Designing a nanobody against the tautomerase PptA

A surface crowded with carboxylates is awkward to bind, because each one gives up favorable contacts with water when a partner covers it. That was the problem posed by this largely helical site on the phenylpyruvate tautomerase PptA from Ilumatobacter fluminis. The binder was a 115-residue nanobody, numbered here sequentially along its chain. Every structure and outcome below was computed, with no binding measurement behind it.

Target sequence: MPIANCFVRSDIGPIDVDRVVEVWSVVSGVADEEMTVNVVRGEQGGKRYAATASLTLPSLWSGDDVERLATGLSQALADATGAAADSILVITTLIPSGSVVEAGHLVHW

Starting nanobody: EVQLVESGGGLVQAGESLRLSCAASGSTSGITSSGWYRQPPGKQREGVAAIMSDGGTAYAESVKGRFAISKANAKNTVYLQMNSLRPEDTAVYYCKVNRLGKNYWGQGTQVTVSS

This is the structural model for those sequences.
Amino acid sequence: MPIANCFVRSDIGPIDVDRVVEVWSVVSGVADEEMTVNVVRGEQGGKRYAATASLTLPSLWSGDDVERLATGLSQALADATGAAADSILVITTLIPSGSVVEAGHLVHW
Amino acid sequence: EVQLVESGGGLVQAGESLRLSCAASGSTSGITSSGWYRQPPGKQREGVAAIMSDGGTAYAESVKGRFAISKANAKNTVYLQMNSLRPEDTAVYYCKVNRLGKNYWGQGTQVTVSS
């Protein structure tokens, strides 16, 4: 259940979200059917990034998995935007067991 | 709809090479990406390599430098060249294509690497 909420600066061209998922899945080693990528385009002020992403992960992922998922998402966004890697920001949040409702049920791990 | 048939799997010794093929048939226009996934014994399926319609490629870190994905558009076929095989590469390998936002999967081909 890796969830990536991505904000892309509006002057970047349209994002192929299926490509983001494919690249992310391959480089992280995590199956694409477990991933969700949401992309929103809009205005950005202050320090500018081509894309920022909030990566939400269940706390069950190992530290190595978390690293691969976060760095893989950065690579996938750089690929999809055509932007330099230093203009992509990924912030990861780990959530505890019992913080997810899926299909109407509280999820534990 | 798209049908995918993998071939080229088998039993090999560590250090040897194999080449997997994935032939696509049916409605193949509009394929945006093609790739290989694998399922090791007792583990979840994981990504291995992908090739996008513009020729861009991506690889899992564990196979980078040893595996190469390529395609022959005239044959609607995607290849995975697997060199320097290791026992941990043992898995069922699945071809996948994305067409118009939908994933299509092959039936899989077994690769077994003995030490």
């Amino acid at each position: 259940m890796p969830i990536a909420n991505c904000f892309v600066r509006s002057d970047i061209g349209p994002i192929d979200v299926d490509r983001v998922v494919e690249v992310w899945s391959v480089v992280s080693g995590v199956a694409d059917e477990e991933m969700t990528v949401n992309v929103v385009r809009g205005e950005q002020g202050g320090k500018r990034y081509a894309a920022t992403a909030s990566l939400t992960l269940p706390s069950l992922w190992s530290g190595d998995d978390v690293e691969r998922l976060a760095t893989g998402l950065s690579q996938a966004l750089a690929d999809a935007t055509g932007a330099a890697a230093d203009s992509i920001l990924v912030i990861t949040t780990l959530i505890p067991s019992g913080s997810v409702v899926e299909a109407g049920h509280l999820v534990h791990w | 709809e798209v049908q995918l048939v993998e071939s080229g799997g088998g039993l090999v010794q560590a250090g040897e090479s194999l080449r997997l093929s994935c032939a696509a048939s049916g409605s193949t226009s509009g394929i945006t990406s093609s790739g290989w996934y694998r399922q090791p014994p007792g583990k979840q399926r994981e990504g291995v390599a992908a090739i996008m319609s513009d020729g861009g490629t991506a690889y899992a870190e564990s196979v980078k430098g040893r595996f190469a994905i390529s395609k022959a558009n005239a044959k609607n076929t995607v290849y995975l060249q697997m060199n320097s095989l290791r026992p941990e590469d043992t898995a069922v390998y699945y071809c996948k294509v994305n067409r118009l936002g939908k994933n299509y999967w092959g039936q899989g081909t077994q690769v077994t690497v003995s030490s």

In the starting model, the binder's framework Y37 hydrogen-bonded to target E22 and S25. In CDR2, A50, M52 and A58 lay along the target's stretch from R19 to V26, and binder D54 paired with R19. In CDR3, K96 formed salt bridges to target E22 and D32. Each swap was made on the best design so far, the parent.

Grafting Y59H onto the parent loosened its predicted grip. The CDR2 tyrosine had only grazed target V26 and V27, and with histidine no reliable pose emerged. Such light contacts did not explain the loss.

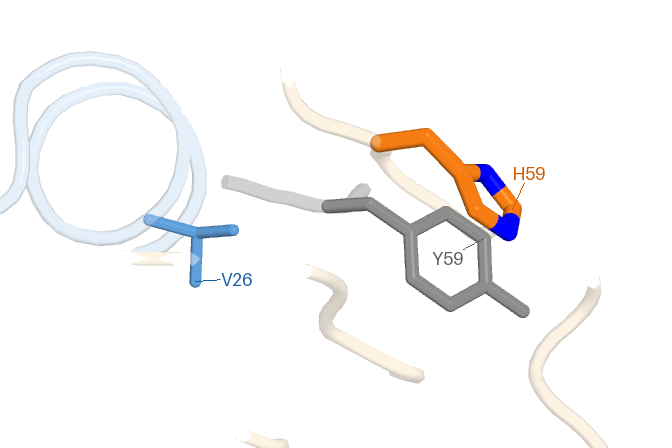
Y59H is shown beside target V26, with the old side chain gray, the new one orange and the target's residues blue. Dashes in these pictures mark polar contacts in a single prediction; the text counts only contacts that most of the models share.

Modeled next was Y59M, which appeared to leave binding about the same. Methionine brushed target V26 and V27 much as tyrosine had, suggesting that an aromatic ring was not essential here. The parent kept its tyrosine.

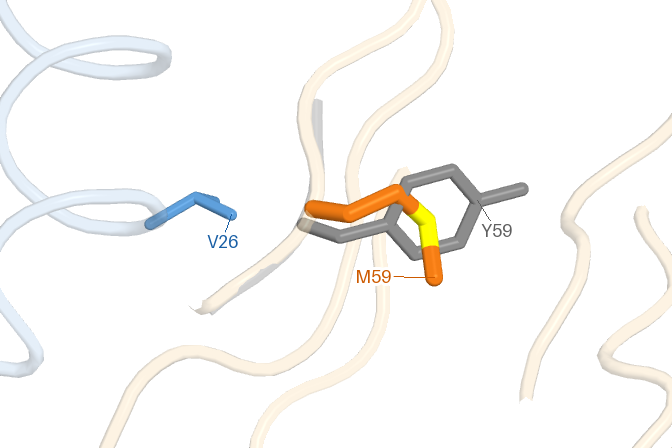
Y59M is shown beside target V26.

With G101Y, the design was predicted to be a far looser binder than the parent. This CDR3 glycine had sat just within reach of target D18, and the tyrosine version could not be placed with confidence. A bulky, neutral ring may have been a poor neighbor for that carboxylate.

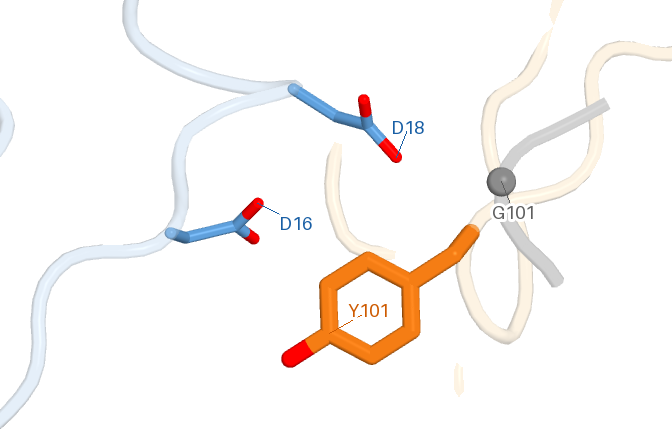
G101Y is shown with target D16 and D18.

Introducing S33F improved the predicted grip. The CDR1 serine had scarcely reached target E22, whereas phenylalanine rested against D18, R19 and E22. Charged side chains have hydrocarbon stems, and the ring probably profited from covering them. Binder K96 also gained packing against E22, although binder M52 and A58 eased away from target V23 and V26, respectively, and binder N103 lost its hydrogen bond to target D32. This design became the parent.

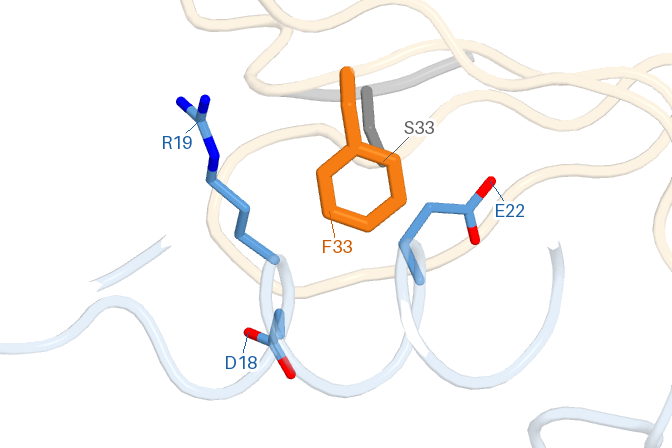
S33F is shown with target D18, R19 and E22.

When A50K was modeled, it appeared to impair binding severely. The small CDR2 alanine had been tucked against target E22, and lysine left no trustworthy pose. A complementary charge presumably could not help where a long side chain had no room.

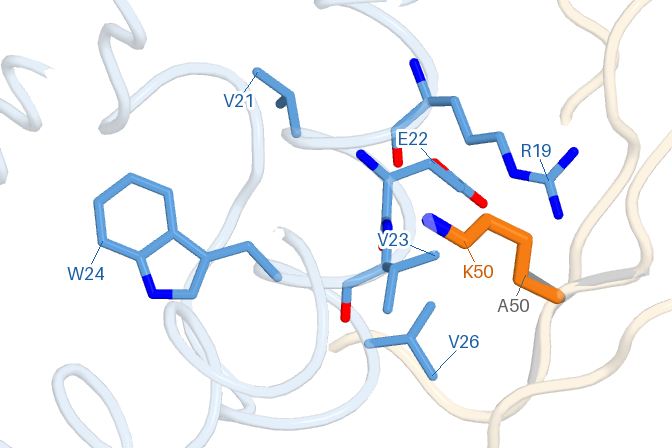
A50K is laid onto the parent's pose, with target R19, E22, V23 and V26 among the residues drawn.

The K96I design was computed to bind far more loosely than the parent. Lysine had lain against target E22 while pairing with it and D32, and isoleucine gave no convincing complex. The likely cost was leaving those carboxylates without a countercharge.

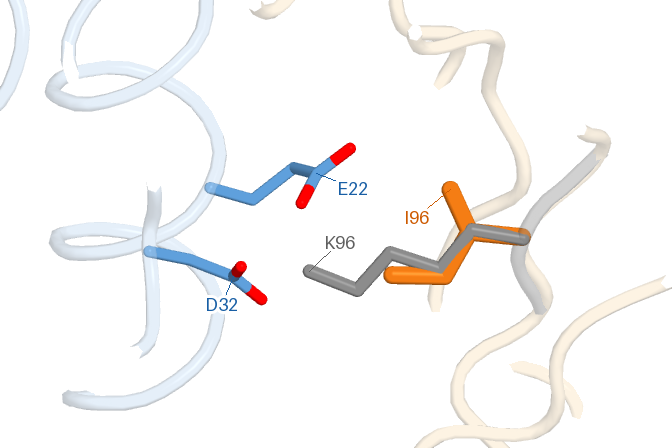
K96I is laid onto the parent's pose beside target E22 and D32.

Putting G101R into the parent strengthened its predicted hold. Where glycine had offered almost nothing, arginine lay against target D18 and formed a salt bridge with it. A flexible stem ending in a positive charge seemed well suited to this aspartate, and the swap was carried forward.

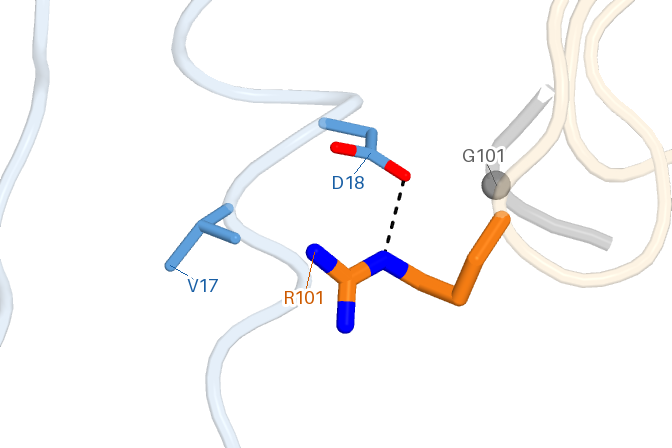
G101R is shown with target V17 and D18.

The next model carried K96N, which appeared to weaken binding greatly. Lysine's packing and salt bridges at target E22 and D32 gave way to an uncertain pose. Asparagine is polar but short and neutral, so polarity alone was apparently no substitute.

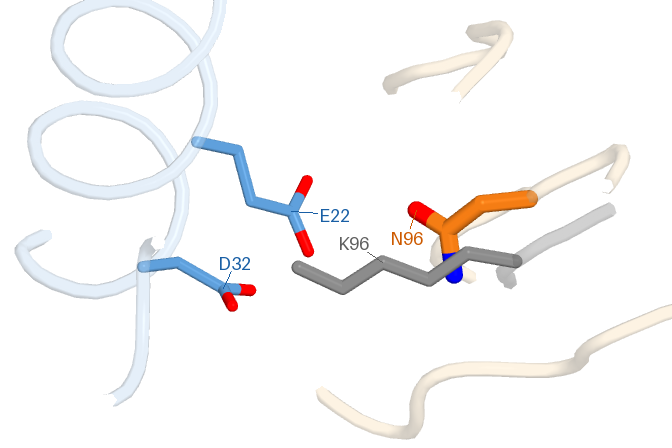
K96N is shown with target E22 and D32.

With T32N, the design was predicted to bind more tightly than the parent. Threonine in CDR1 had only skimmed target D16, a loop residue, while asparagine hydrogen-bonded to it. The amide's longer reach probably brought a donor within range. The parent now carried T32N+S33F+G101R.

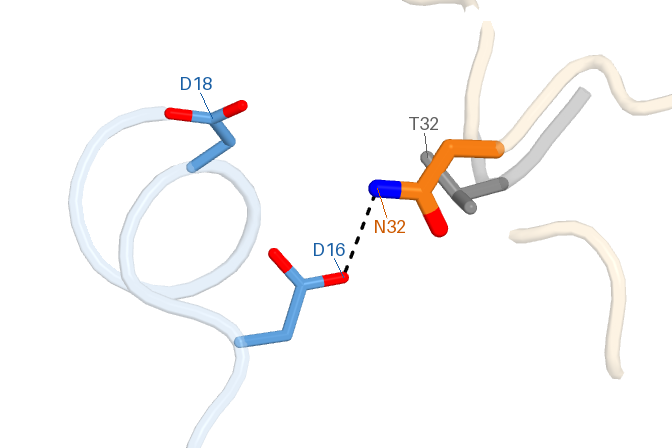
T32N is shown with target D16 and D18.

Grafting R101Y onto this parent greatly loosened its modeled grip. Tyrosine still leaned on target D18 but could not reproduce arginine's salt bridge. That pointed to charge, more than contact alone, as arginine's contribution.

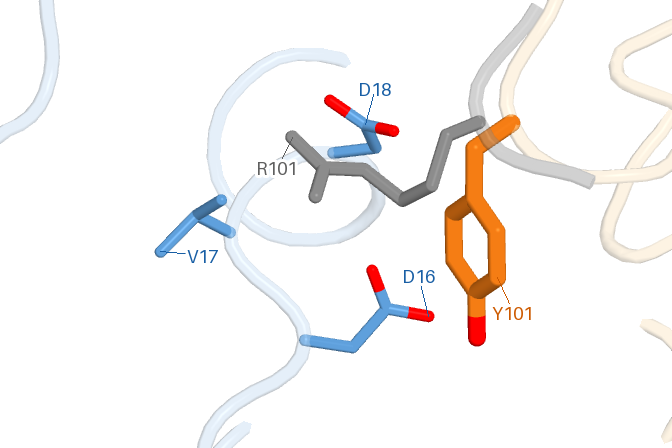
R101Y is shown with target D16, V17 and D18.

Modeling the reversion F33S indicated weaker binding. The ring's packing across target D18, R19 and E22 shrank to a marginal contact with E22, and binder Y37 lost its packing against that glutamate too. Phenylalanine thus seemed to matter in the newer background as well, and it stayed.

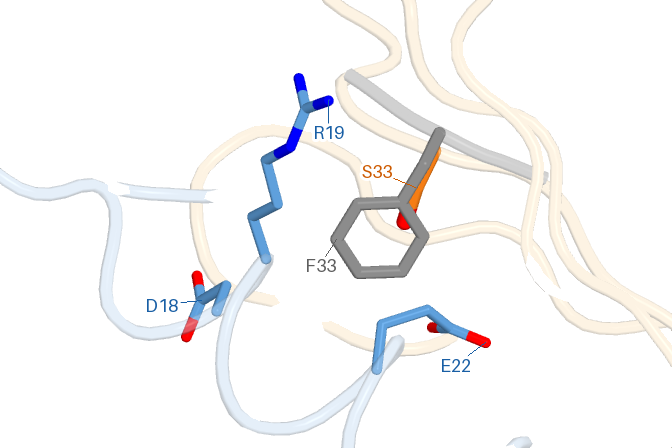
F33S is shown with target D18, R19 and E22.

The K96R design came out as a far looser predicted binder than the parent. Arginine preserved the salt bridges to target E22 and D32 but lost lysine's packing against E22, and binder R101 no longer packed against target D18. Charge was apparently not enough, perhaps because the broad guanidinium fitted less well than lysine's compact tip.

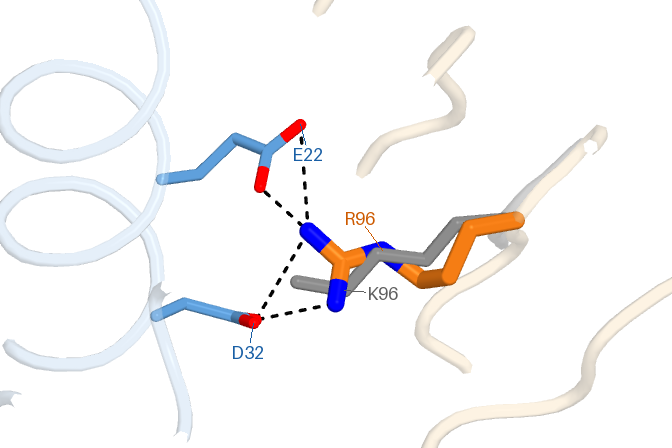
K96R is shown with target E22 and D32.

Introducing R101V sharply weakened the predicted hold. Arginine had supplied packing and an ion pair at target D18, and the valine design found no dependable pose. Like tyrosine, short, branched valine had no charge to offer, which plausibly contributed.

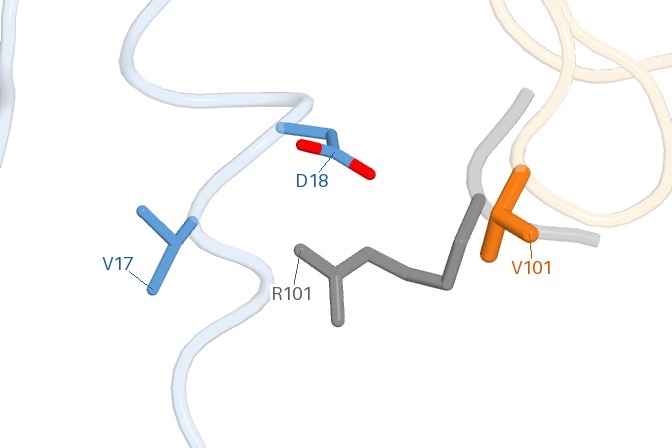
R101V is shown with target V17 and D18.

Modeled together, M52W+Y59W appeared to impair binding severely. Binder W52 extended methionine's packing on target R19 to E22 and V23, while W59, like tyrosine, only grazed target V26 and V27. Binder A58 settled against V26, but binder F33 lost its packing with R19. The indole at 52 may have competed with F33, though neither swap was tested alone.

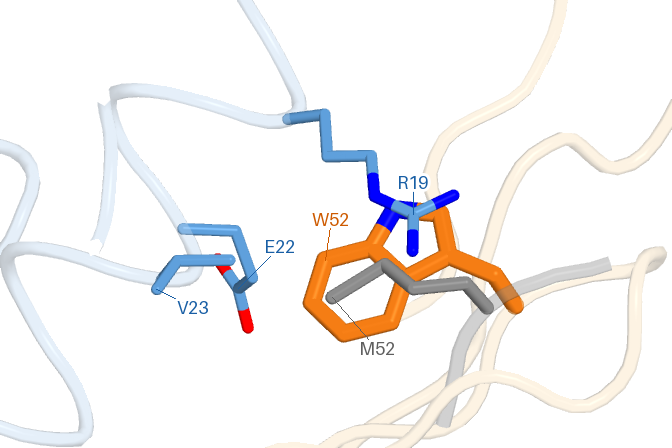
M52W is shown with target R19, E22 and V23.

With S34Y+A58F, the design was computed to be a tighter binder than the parent. Tyrosine at CDR1 position 34 touched target E22 as faintly as serine had. In CDR2, alanine had just brushed target V23, V26 and V27, whereas phenylalanine nestled against V23, V27 and D79. Covering the valines was a plausible source of the gain, but the swaps were never separated, and both were carried forward.

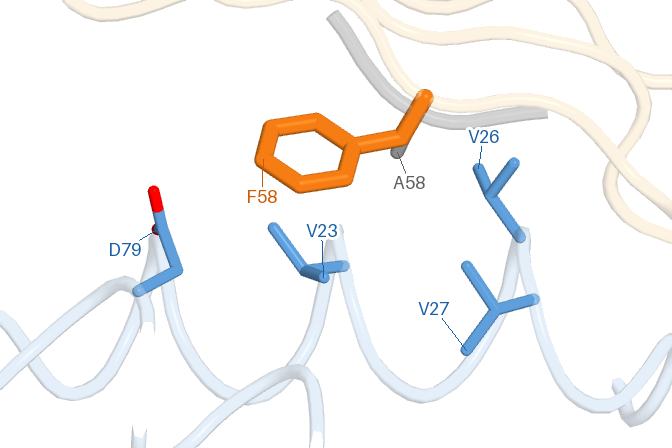
A58F is shown with target V23, V26, V27 and D79.

Adding T57I left the predicted grip essentially unchanged. Neither side chain at this CDR2 position made a persistent contact with the target, which probably explained the indifference. Threonine stayed.

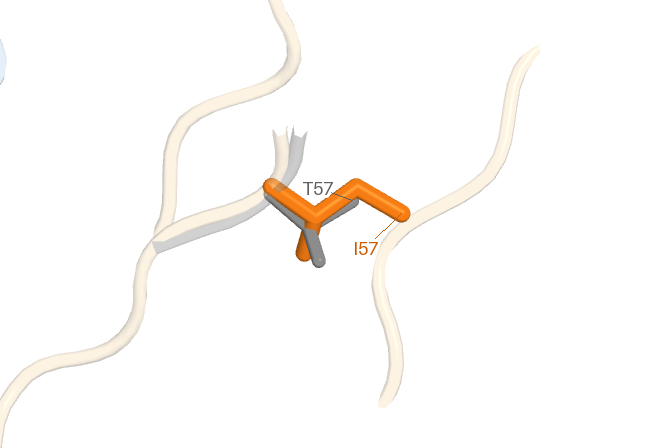
T57I is shown with no target residue close enough to be drawn.

When N32Y was modeled, it appeared to damage binding badly. The hydrogen bond to target D16 vanished, and tyrosine merely skimmed target D18, R19 and E22. Binder F33 lost its packing against D18 and R19, and binder Y37 its hydrogen bond to E22. New packing of binder E46 on target G29 and binder A50 on target V26 did not compensate. The ring may have nudged the whole interface out of position.

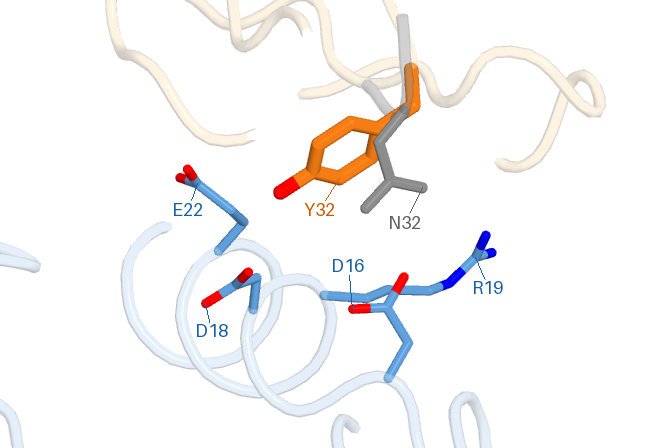
N32Y is shown with target D16, D18, R19 and E22.

The best design overall carried T32N+S33F+S34Y+A58F+G101R. It was predicted to bind far better than the starting nanobody, with a confidently modeled interface.

Final sequence: EVQLVESGGGLVQAGESLRLSCAASGSTSGINFYGWYRQPPGKQREGVAAIMSDGGTFYAESVKGRFAISKANAKNTVYLQMNSLRPEDTAVYYCKVNRLRKNYWGQGTQVTVSS

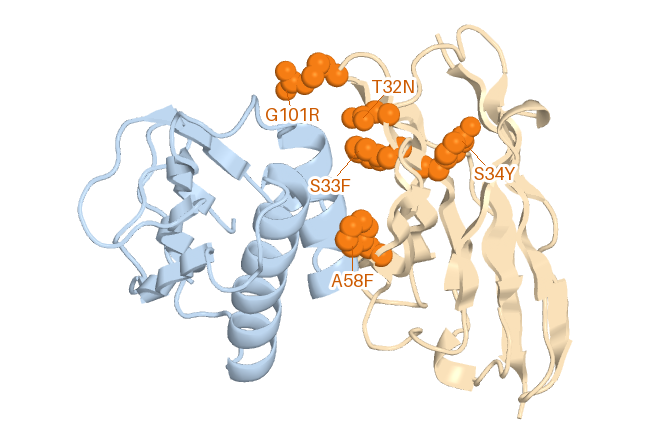
The final complex is shown with the target pale blue, the binder pale orange and the side chains that differ from the start as orange spheres.

Taken together, the predictions favored a binder that met this target's carboxylates with partners of suitable charge and shape. That meant lysine at 96 for target E22 and D32, arginine at 101 for target D18, and asparagine at 32 for target D16. They also favored phenylalanine at 33 across target D18, R19 and E22 and, at least alongside binder Y34, phenylalanine at 58 over target V23 and V27.

Unchanged residues completed the modeled interface. Binder Y37 hydrogen-bonded to target E22 and S25, binder D54 paired with target R19, and binder N98 hydrogen-bonded to target D18. The framework's Q44, R45 and W105 engaged target E34, E33 and D32, respectively. None of these was varied, so their individual worth remained untested.

The predictions argued for keeping alanine at 50 and methionine at 52, and against lysine at 50, tyrosine at 32, histidine at 59, tryptophans at 52 and 59 together, and tyrosine or valine at 101. They disfavored every replacement tried for binder K96, even arginine. On this acidic surface, positive charge and aromatic bulk appeared to help only where they fitted among the contacts already there.